# Mutating a minibinder against TonB

The target was protein TonB from an unclassified Pseudoalteromonas.

Target sequence: MYTNTQTDSPAKWVVKIEPKYPEDAAKNSVEGYLKFKAIVNEVGALERVEVIESVPKGVFEKEGLRALKLWRFKPALLSGRLVKVEYTNTLEWKL

Starting binder sequence: QYHVLEPDEKGHVDFSLLKKYMREAFAALMDELGPAGEERARLERIFAESIREVNADEREALAQ

Predicted structure:
């Protein structure tokens, strides 16, 4: 498994779906974030999405994961080959 | 080239547009790299699986 810094051309998102703001959280002015780790595969889809941290817990995971499964990437290159890479990022909900 | 898709008020994603962007990105990648034989076939299979997953998500969304 490679990280983006180990590749000749890093994986970068090209299609991003904005997650929905959960209605109860918006109503109560709750802000937060979801930090995740995943694998970008050879065709630019995310696999094995893992929540590393979610604050507040139980509030943003459903909508965050729903959006992330639809994100698409330009895949990473190493020595002229398309490779899987580990990807990390943070989704934020702010009002 | 980057695309941001926003769900509508009910959380509905434009799946036709998503699939269009996915196909365009894959075609551009194949043109740039020019893989052949079994490597191209492998990548096409992985891409087809990705499209099938999006189609399943679309069907689930329509059933809701």
């Amino acid at each position: 498994m490679y990280t983006n810094t180990q590749t000749d051309s890093p994986a970068k998102w090209v299609v991003k779906i904005e997650p929905k703001y959960p209605e109860d959280a918006a109503k109560n002015s709750v802000e937060g974030y979801l930090k995740f780790k995943a694998i970008v595969n050879e065709v630019g889809a995310l696999e094995r999405v893992e929540v590393i941290e979610s604050v507040p817990k139980g509030v943003f995971e459903k909508e965050g994961l729903r959006a992330l499964k639809l994100w698409r990437f330009k895949p990473a290159l190493l020595s002229g080959r398309l490779v899987k890479v580990e990807y990390t990022n943070t989704l934020e909900w702010k009002l | 080239q980057y695309h941001v898709l926003e769900p509508d008020e009910k959380g509905h994603v434009d799946f036709s547009l998503l699939k269009k962007y996915m196909r365009e990105a894959f075609a551009a990648l194949m043109d740039e790299l020019g893989p052949a034989g079994e490597e191209r076939a492998r990548l096409e299979r992985i891409f087809a699986e990705s499209i099938r997953e999006v189609n399943a998500d679309e069907r689930e969304a329509l059933a809701q």

All structures and outcomes below were predicted by computation, not measured.

## L5->I/D57->Y

After L5->I/D57->Y, the interface was predicted to be more stable. In the binder's second helix, D57 had formed a salt bridge with target K69, whereas Y57 lay against both K69 and L70. An aromatic ring can cover a leucine and the hydrocarbon stem of a lysine, which may have repaid the lost charge pair. On the binder's strand, I5 kept the backbone hydrogen bonds to target K16 and E18 and the contact with V15, but lost I17. Neither mutation was tested alone, and both entered the parent sequence, the base for further changes.

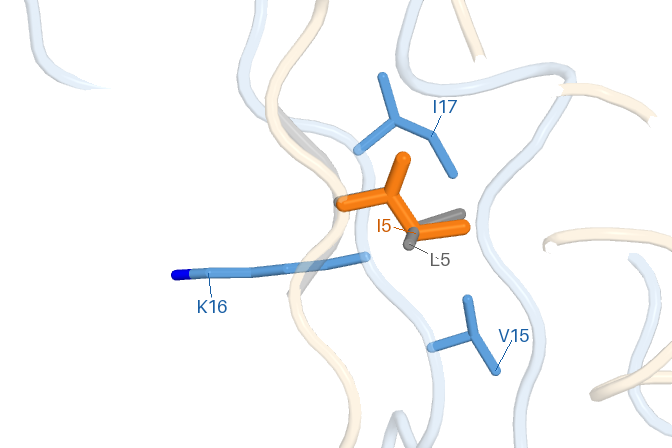
Binder L5->I, with the old side chain in gray, the new one in orange, and target V15, K16 and I17 in blue. Here and below, any dashes link polar atoms that lie close in one sampled model; the discussion ignores those that don't recur across predictions.

## R42->Y/Y57->Q

R42->Y/Y57->Q brought a predicted loss of affinity. In the binder's second helix, Y42 replaced a salt bridge to target E42 with a hydrogen bond and packing. Binder Q57 still touched target L70 and hydrogen-bonded to the R66 backbone, but left K69. The salt bridge from binder E32 to target K74 also disappeared. Losing charge pairs and aromatic surface may have outweighed packing gained elsewhere, and the parent sequence was kept.

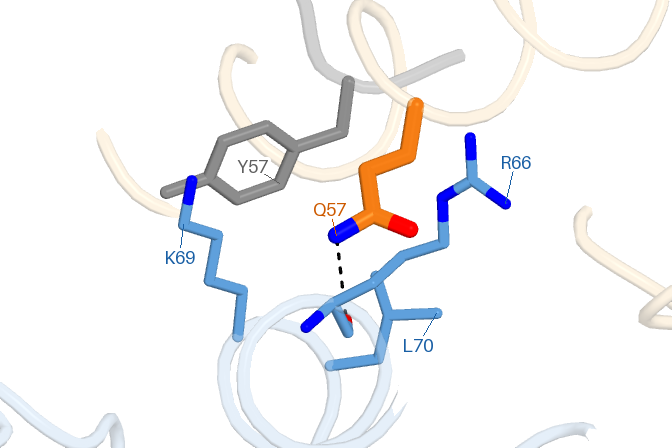
Binder Y57->Q beside target R66, K69 and L70.

## P7->K/L18->M

The P7->K/L18->M variant performed far worse than the parent sequence in the predictions. Binder loop residue P7 had rested against target E18, while K7 hydrogen-bonded to its backbone. In the first helix, binder M18 reached target V15 as well as L70, but binder V13 lost target L70 and binder E32 lost its salt bridge. Proline restricts backbone motion, so its removal may have loosened the loop, although the methionine could also have been responsible.

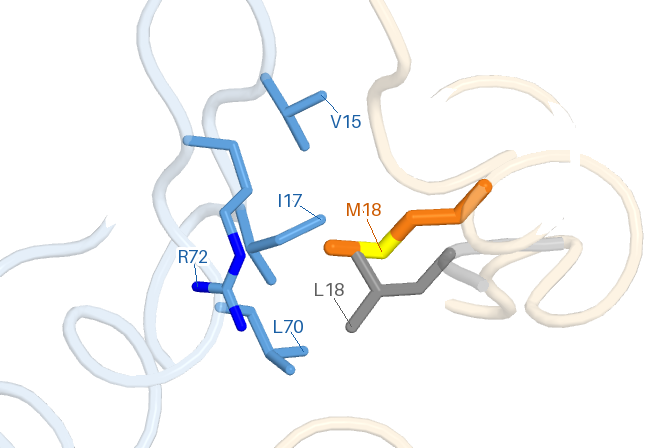
Binder L18->M among target V15, I17, L70 and R72.

## I5->E

With I5->E, the binder was expected to hold the target about as tightly as before. On the strand, E5 only grazed target K16 and I17, giving up the V15 contact and both backbone hydrogen bonds. Other contacts came and went, and gains such as binder Y21 against target V14 and binder Y57 against target R66 may have compensated. The parent sequence retained I5.

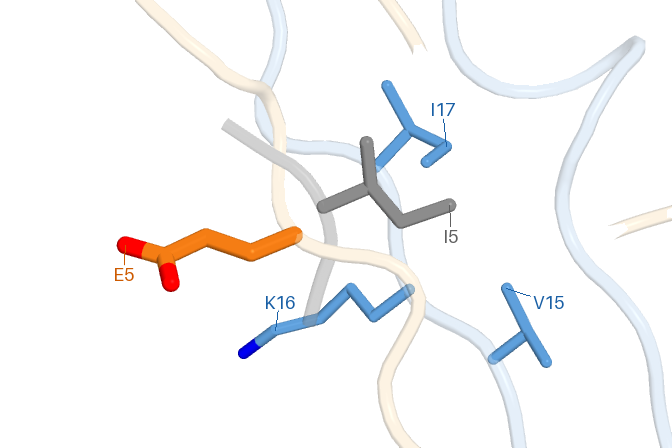
Binder I5->E beside target V15, K16 and I17.

## F26->W/Y57->Q

In the model, F26->W/Y57->Q appeared to leave the design far worse at binding. F26, in the binder's first helix, had touched target V43, but the larger tryptophan found no lasting partner. Binder Q57 kept target L70 and lost K69. Both variants containing Q57 had now fared poorly, suggesting that the tyrosine ring was useful, though neither isolated its effect.

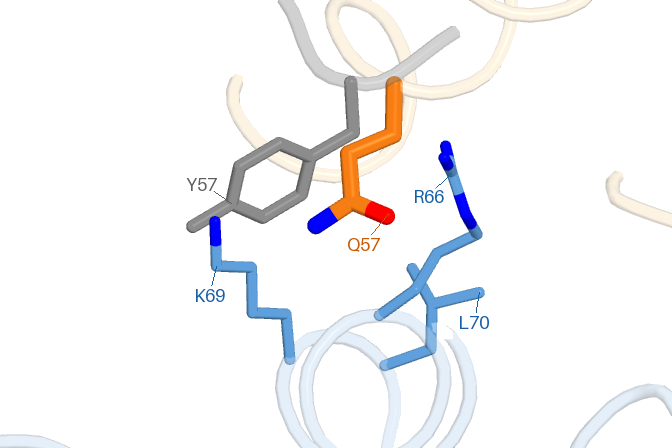
Binder Y57->Q near target R66, K69 and L70.

## E32->D/S50->Y

The modelled interface after E32->D/S50->Y was much less stable. In the binder's first helix, D32 kept the negative charge but lost the salt bridge to target K74, probably because aspartate is one carbon shorter. In the second helix, binder S50 had hydrogen-bonded to target R72; the bulky Y50 instead bonded to target N41 and lay against V43 and A45. Binder F26 lost target V43 and binder R42 lost its salt bridge, as though the ring had displaced its neighbours.

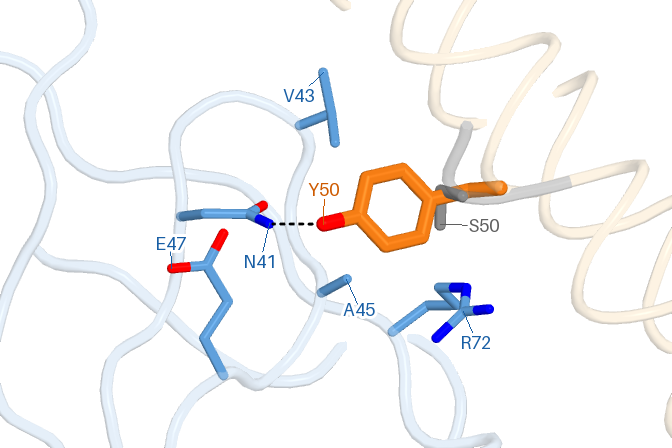
Binder S50->Y with target N41, V43, A45, E47 and R72.

## I5->L/F15->A

For I5->L/F15->A, the prediction was little change in affinity. Binder L5 regained target I17 while preserving the strand's backbone bonds. In the first helix, binder A15 gave up the contact that phenylalanine had made with target L70, and binder E9 gained a backbone hydrogen bond with target K20. Either the ring contributed little or the gains offset its removal. Neither mutation was carried forward.

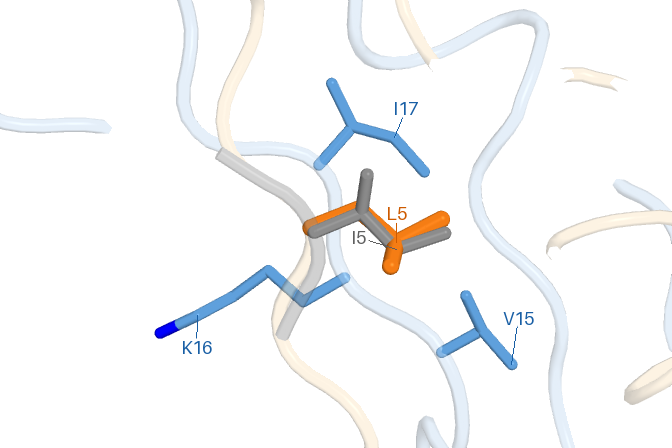
Binder I5->L beside target V15, K16 and I17.

## Y2->W

The Y2->W form was computed to perform far worse than the parent sequence. Near the binder's N-terminus, both rings lay against target W13 and V14, and binder I5 even gained target I17. These contacts did not explain the large loss.

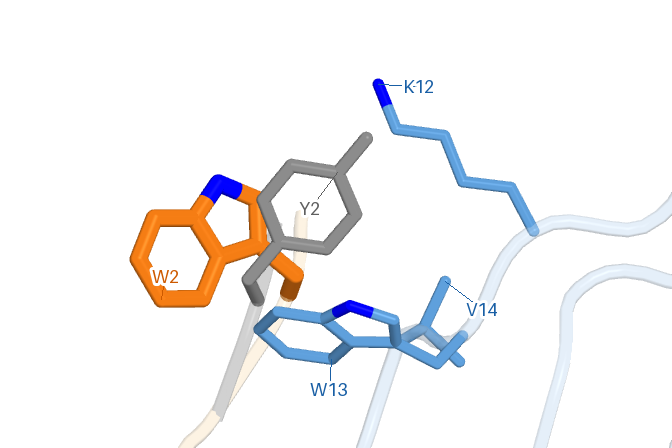
Binder Y2->W beside target K12, W13 and V14.

## I5->V

Put simply, I5->V was predicted to make the binder stick much less tightly. Valine, one carbon smaller, touched target I17 instead of V15 and kept the backbone bond to K16 but not E18. Binder V4 also lost target E18, and binder V13 lost target L70. The strand may have settled less favourably, but glutamate had shed both backbone bonds at little cost, so the missing bond alone was an insufficient explanation.

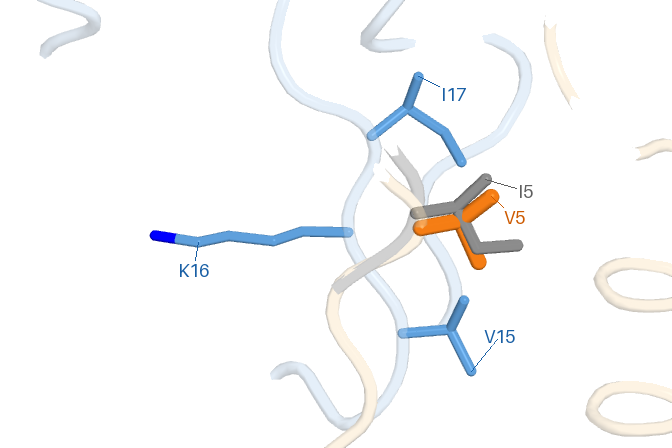
Binder I5->V beside target V15, K16 and I17.

## G37->P/I46->L

In the model, G37->P/I46->L appeared to improve binding. Both positions lay in the binder's second helix. Neither glycine nor proline at 37 made lasting contact with the target, and L46 met target V43 just as isoleucine had. The only added contact was between binder I5 and target I17. Proline may have stiffened the backbone, and leucine generally suits helices better than isoleucine, but their contributions were not separated. Both joined the parent sequence.

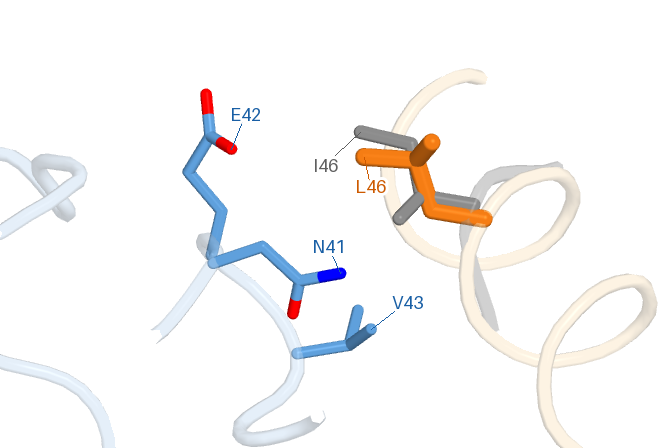
Binder I46->L near target N41, E42 and V43.

## P7->K/K10->R

After P7->K/K10->R, the predicted interface was much less stable. In the binder's loop, K7 merely brushed target E18, P19 and K20, and R10 lost the faint contact that lysine had made with K20. Target E18 lost its packing with binder V4, E6 and P7, along with its backbone bond to binder I5. This second large setback involving P7->K suggested that proline held the end of the strand in place, though it was never replaced alone.

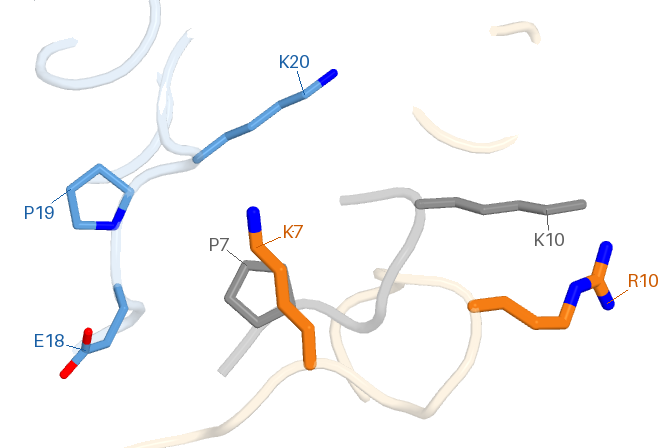
Binder P7->K/K10->R beside target E18, P19 and K20.

## Y21->V/F26->W

Y21->V/F26->W left the computed affinity about the same and was not retained. In the binder's first helix, the smaller V21 still reached target V15. Binder W26 settled against target V43, which F26 had only skimmed in this parent sequence, but binder L46 lost that same partner. One contact may simply have replaced another.

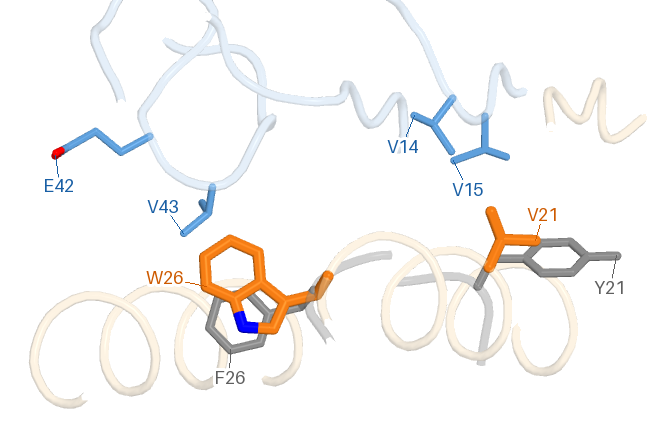
Binder Y21->V/F26->W with target V14, V15, E42 and V43.

## H3->Y/K10->G

The H3->Y/K10->G variant was predicted to perform worse than the parent sequence. On the binder's strand, Y3 preserved the backbone bonds to target V14 and K16 and the contact with V15, although binder I5 lost V15. In the loop, binder G10 remained only marginally in touch with target K20. Crowding by the larger ring or added flexibility from glycine could have caused the decline.

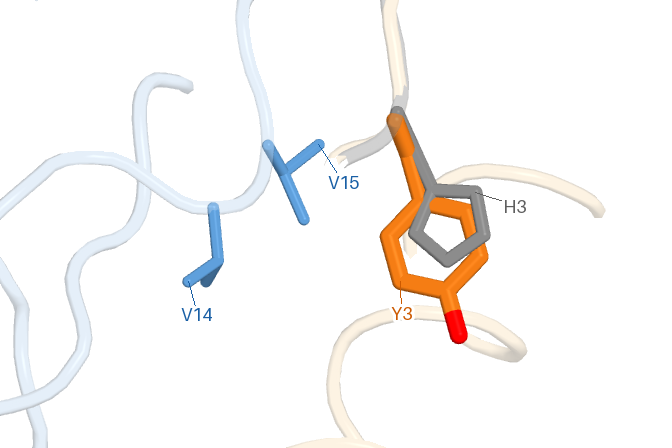
Binder H3->Y beside target V14 and V15.

## F15->K/L18->D

With F15->K/L18->D, the binder was expected to stick far less tightly. F15 and L18, in its first helix, had both rested on target L70. The variant could not be placed reliably on the target, so its new contacts were unknown. Burying charges against a leucine is costly, which offered a likely reason. Because alanine had been tolerated at 15 alongside I5->L, losing that ring seemed unlikely to be the whole cause.

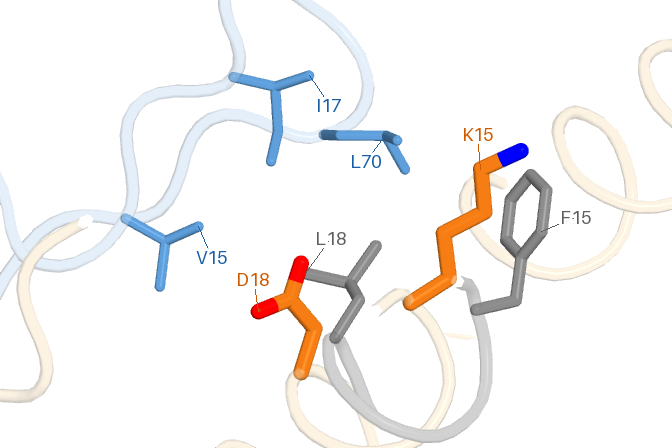
Binder F15->K/L18->D with target V15, I17 and L70.

## I5->M

In the model, I5->M appeared to leave the design better at binding. Binder M5 kept target V15 and the backbone bonds to K16 and E18, while losing I17. The following loop now engaged target K20, through packing by binder P7 and a backbone hydrogen bond with binder E9. Flexible, unbranched methionine may have let the strand and loop settle better, even though binder E6 approached the like-charged target E18 and binder V13 lost target L70. M5 entered the parent sequence.

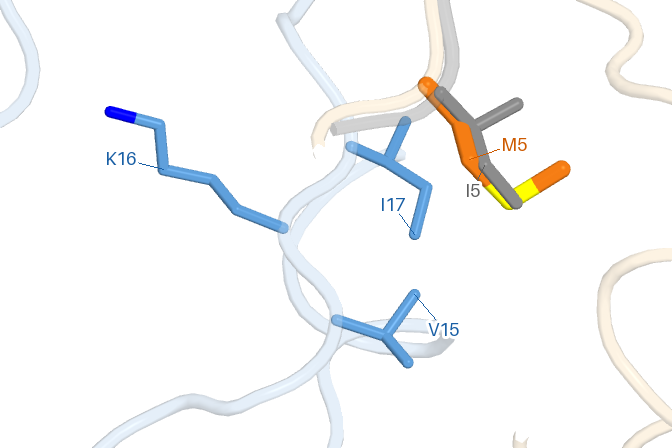
Binder I5->M beside target V15, K16 and I17.

## M5->L/Y21->R

The interface after M5->L/Y21->R was predicted to be much less stable. Binder L5 still touched target V15 but lost both backbone bonds, and binder R21 abandoned the V15 contact that tyrosine had made. Binder H3, V4 and P7 also lost packing. Leucine had supported strand pairing in earlier designs, so suspicion fell on placing charged arginine near a nonpolar patch, though this variant could not establish that.

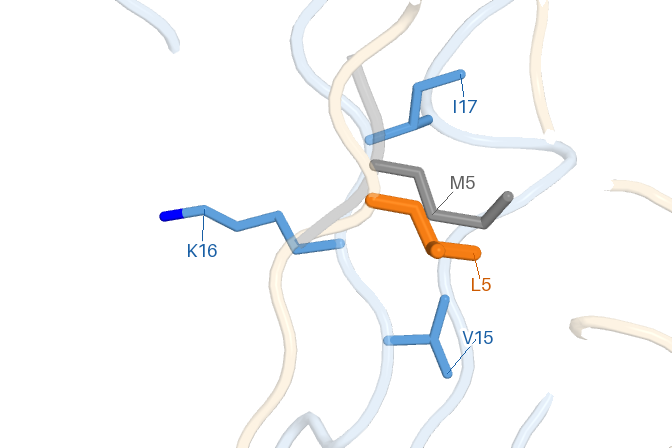
Binder M5->L beside target V15, K16 and I17.

## Y21->H

Y21->H made little difference to predicted affinity and was not adopted. From the binder's first helix, histidine lay against target V15 as tyrosine had, suggesting that a smaller, largely uncharged ring could do the same job.

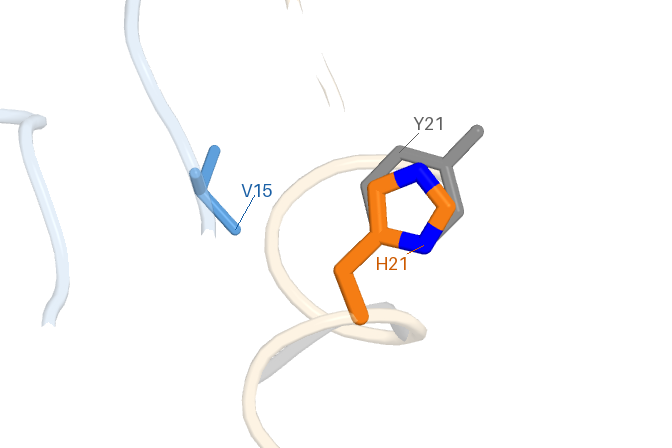
Binder Y21->H beside target V15.

## The resulting design and what the predictions favored

The best design carried L5->M/G37->P/I46->L/D57->Y. It was predicted to be far better than the starting binder, and its interface was modelled with confidence.

Final sequence: QYHVMEPDEKGHVDFSLLKKYMREAFAALMDELGPAPEERARLERLFAESIREVNAYEREALAQ

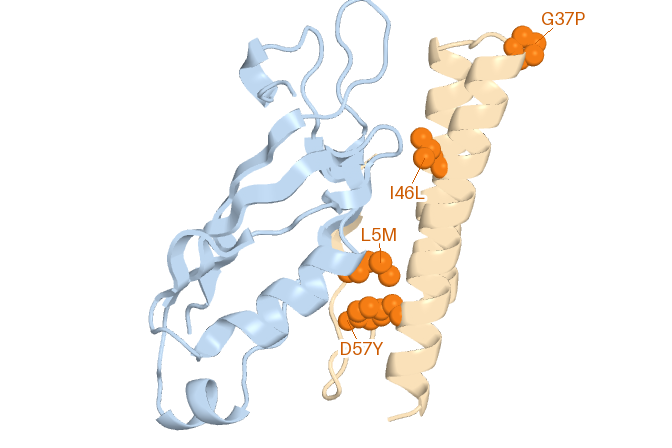
The final complex, with the target in pale blue, the binder in pale orange, and side chains that differ from the start as orange spheres.

The predictions favored a binder strand paired through positions 3 and 5 with the backbone of target V14, K16 and E18. Methionine was preferred at 5, flanked by binder Y2 against target K12, W13 and V14, and binder P7 against target E18 and K20.

On the helices, they favored nonpolar or aromatic surfaces: binder L18 and Y57 on target L70, an uncharged residue at binder 21 on target V15, and binder L46 on target V43, introduced together with binder P37. Binder L29 and L33 covered target P75, L77 and L82 but were never varied. The favored polar contacts were salt bridges from binder E32 and R42 to target K74 and E42, respectively, and a hydrogen bond from the small binder S50 to target R72.

The clearest binder residues to avoid were tryptophan at 2 and valine at 5. With less certainty, because the mutations came in pairs, the predictions also disfavored charges at 15, 18 and 21, lysine at 7, glutamine at 57, a shorter acid at 32, tyrosine at 3, 42 or 50, and glycine at 10.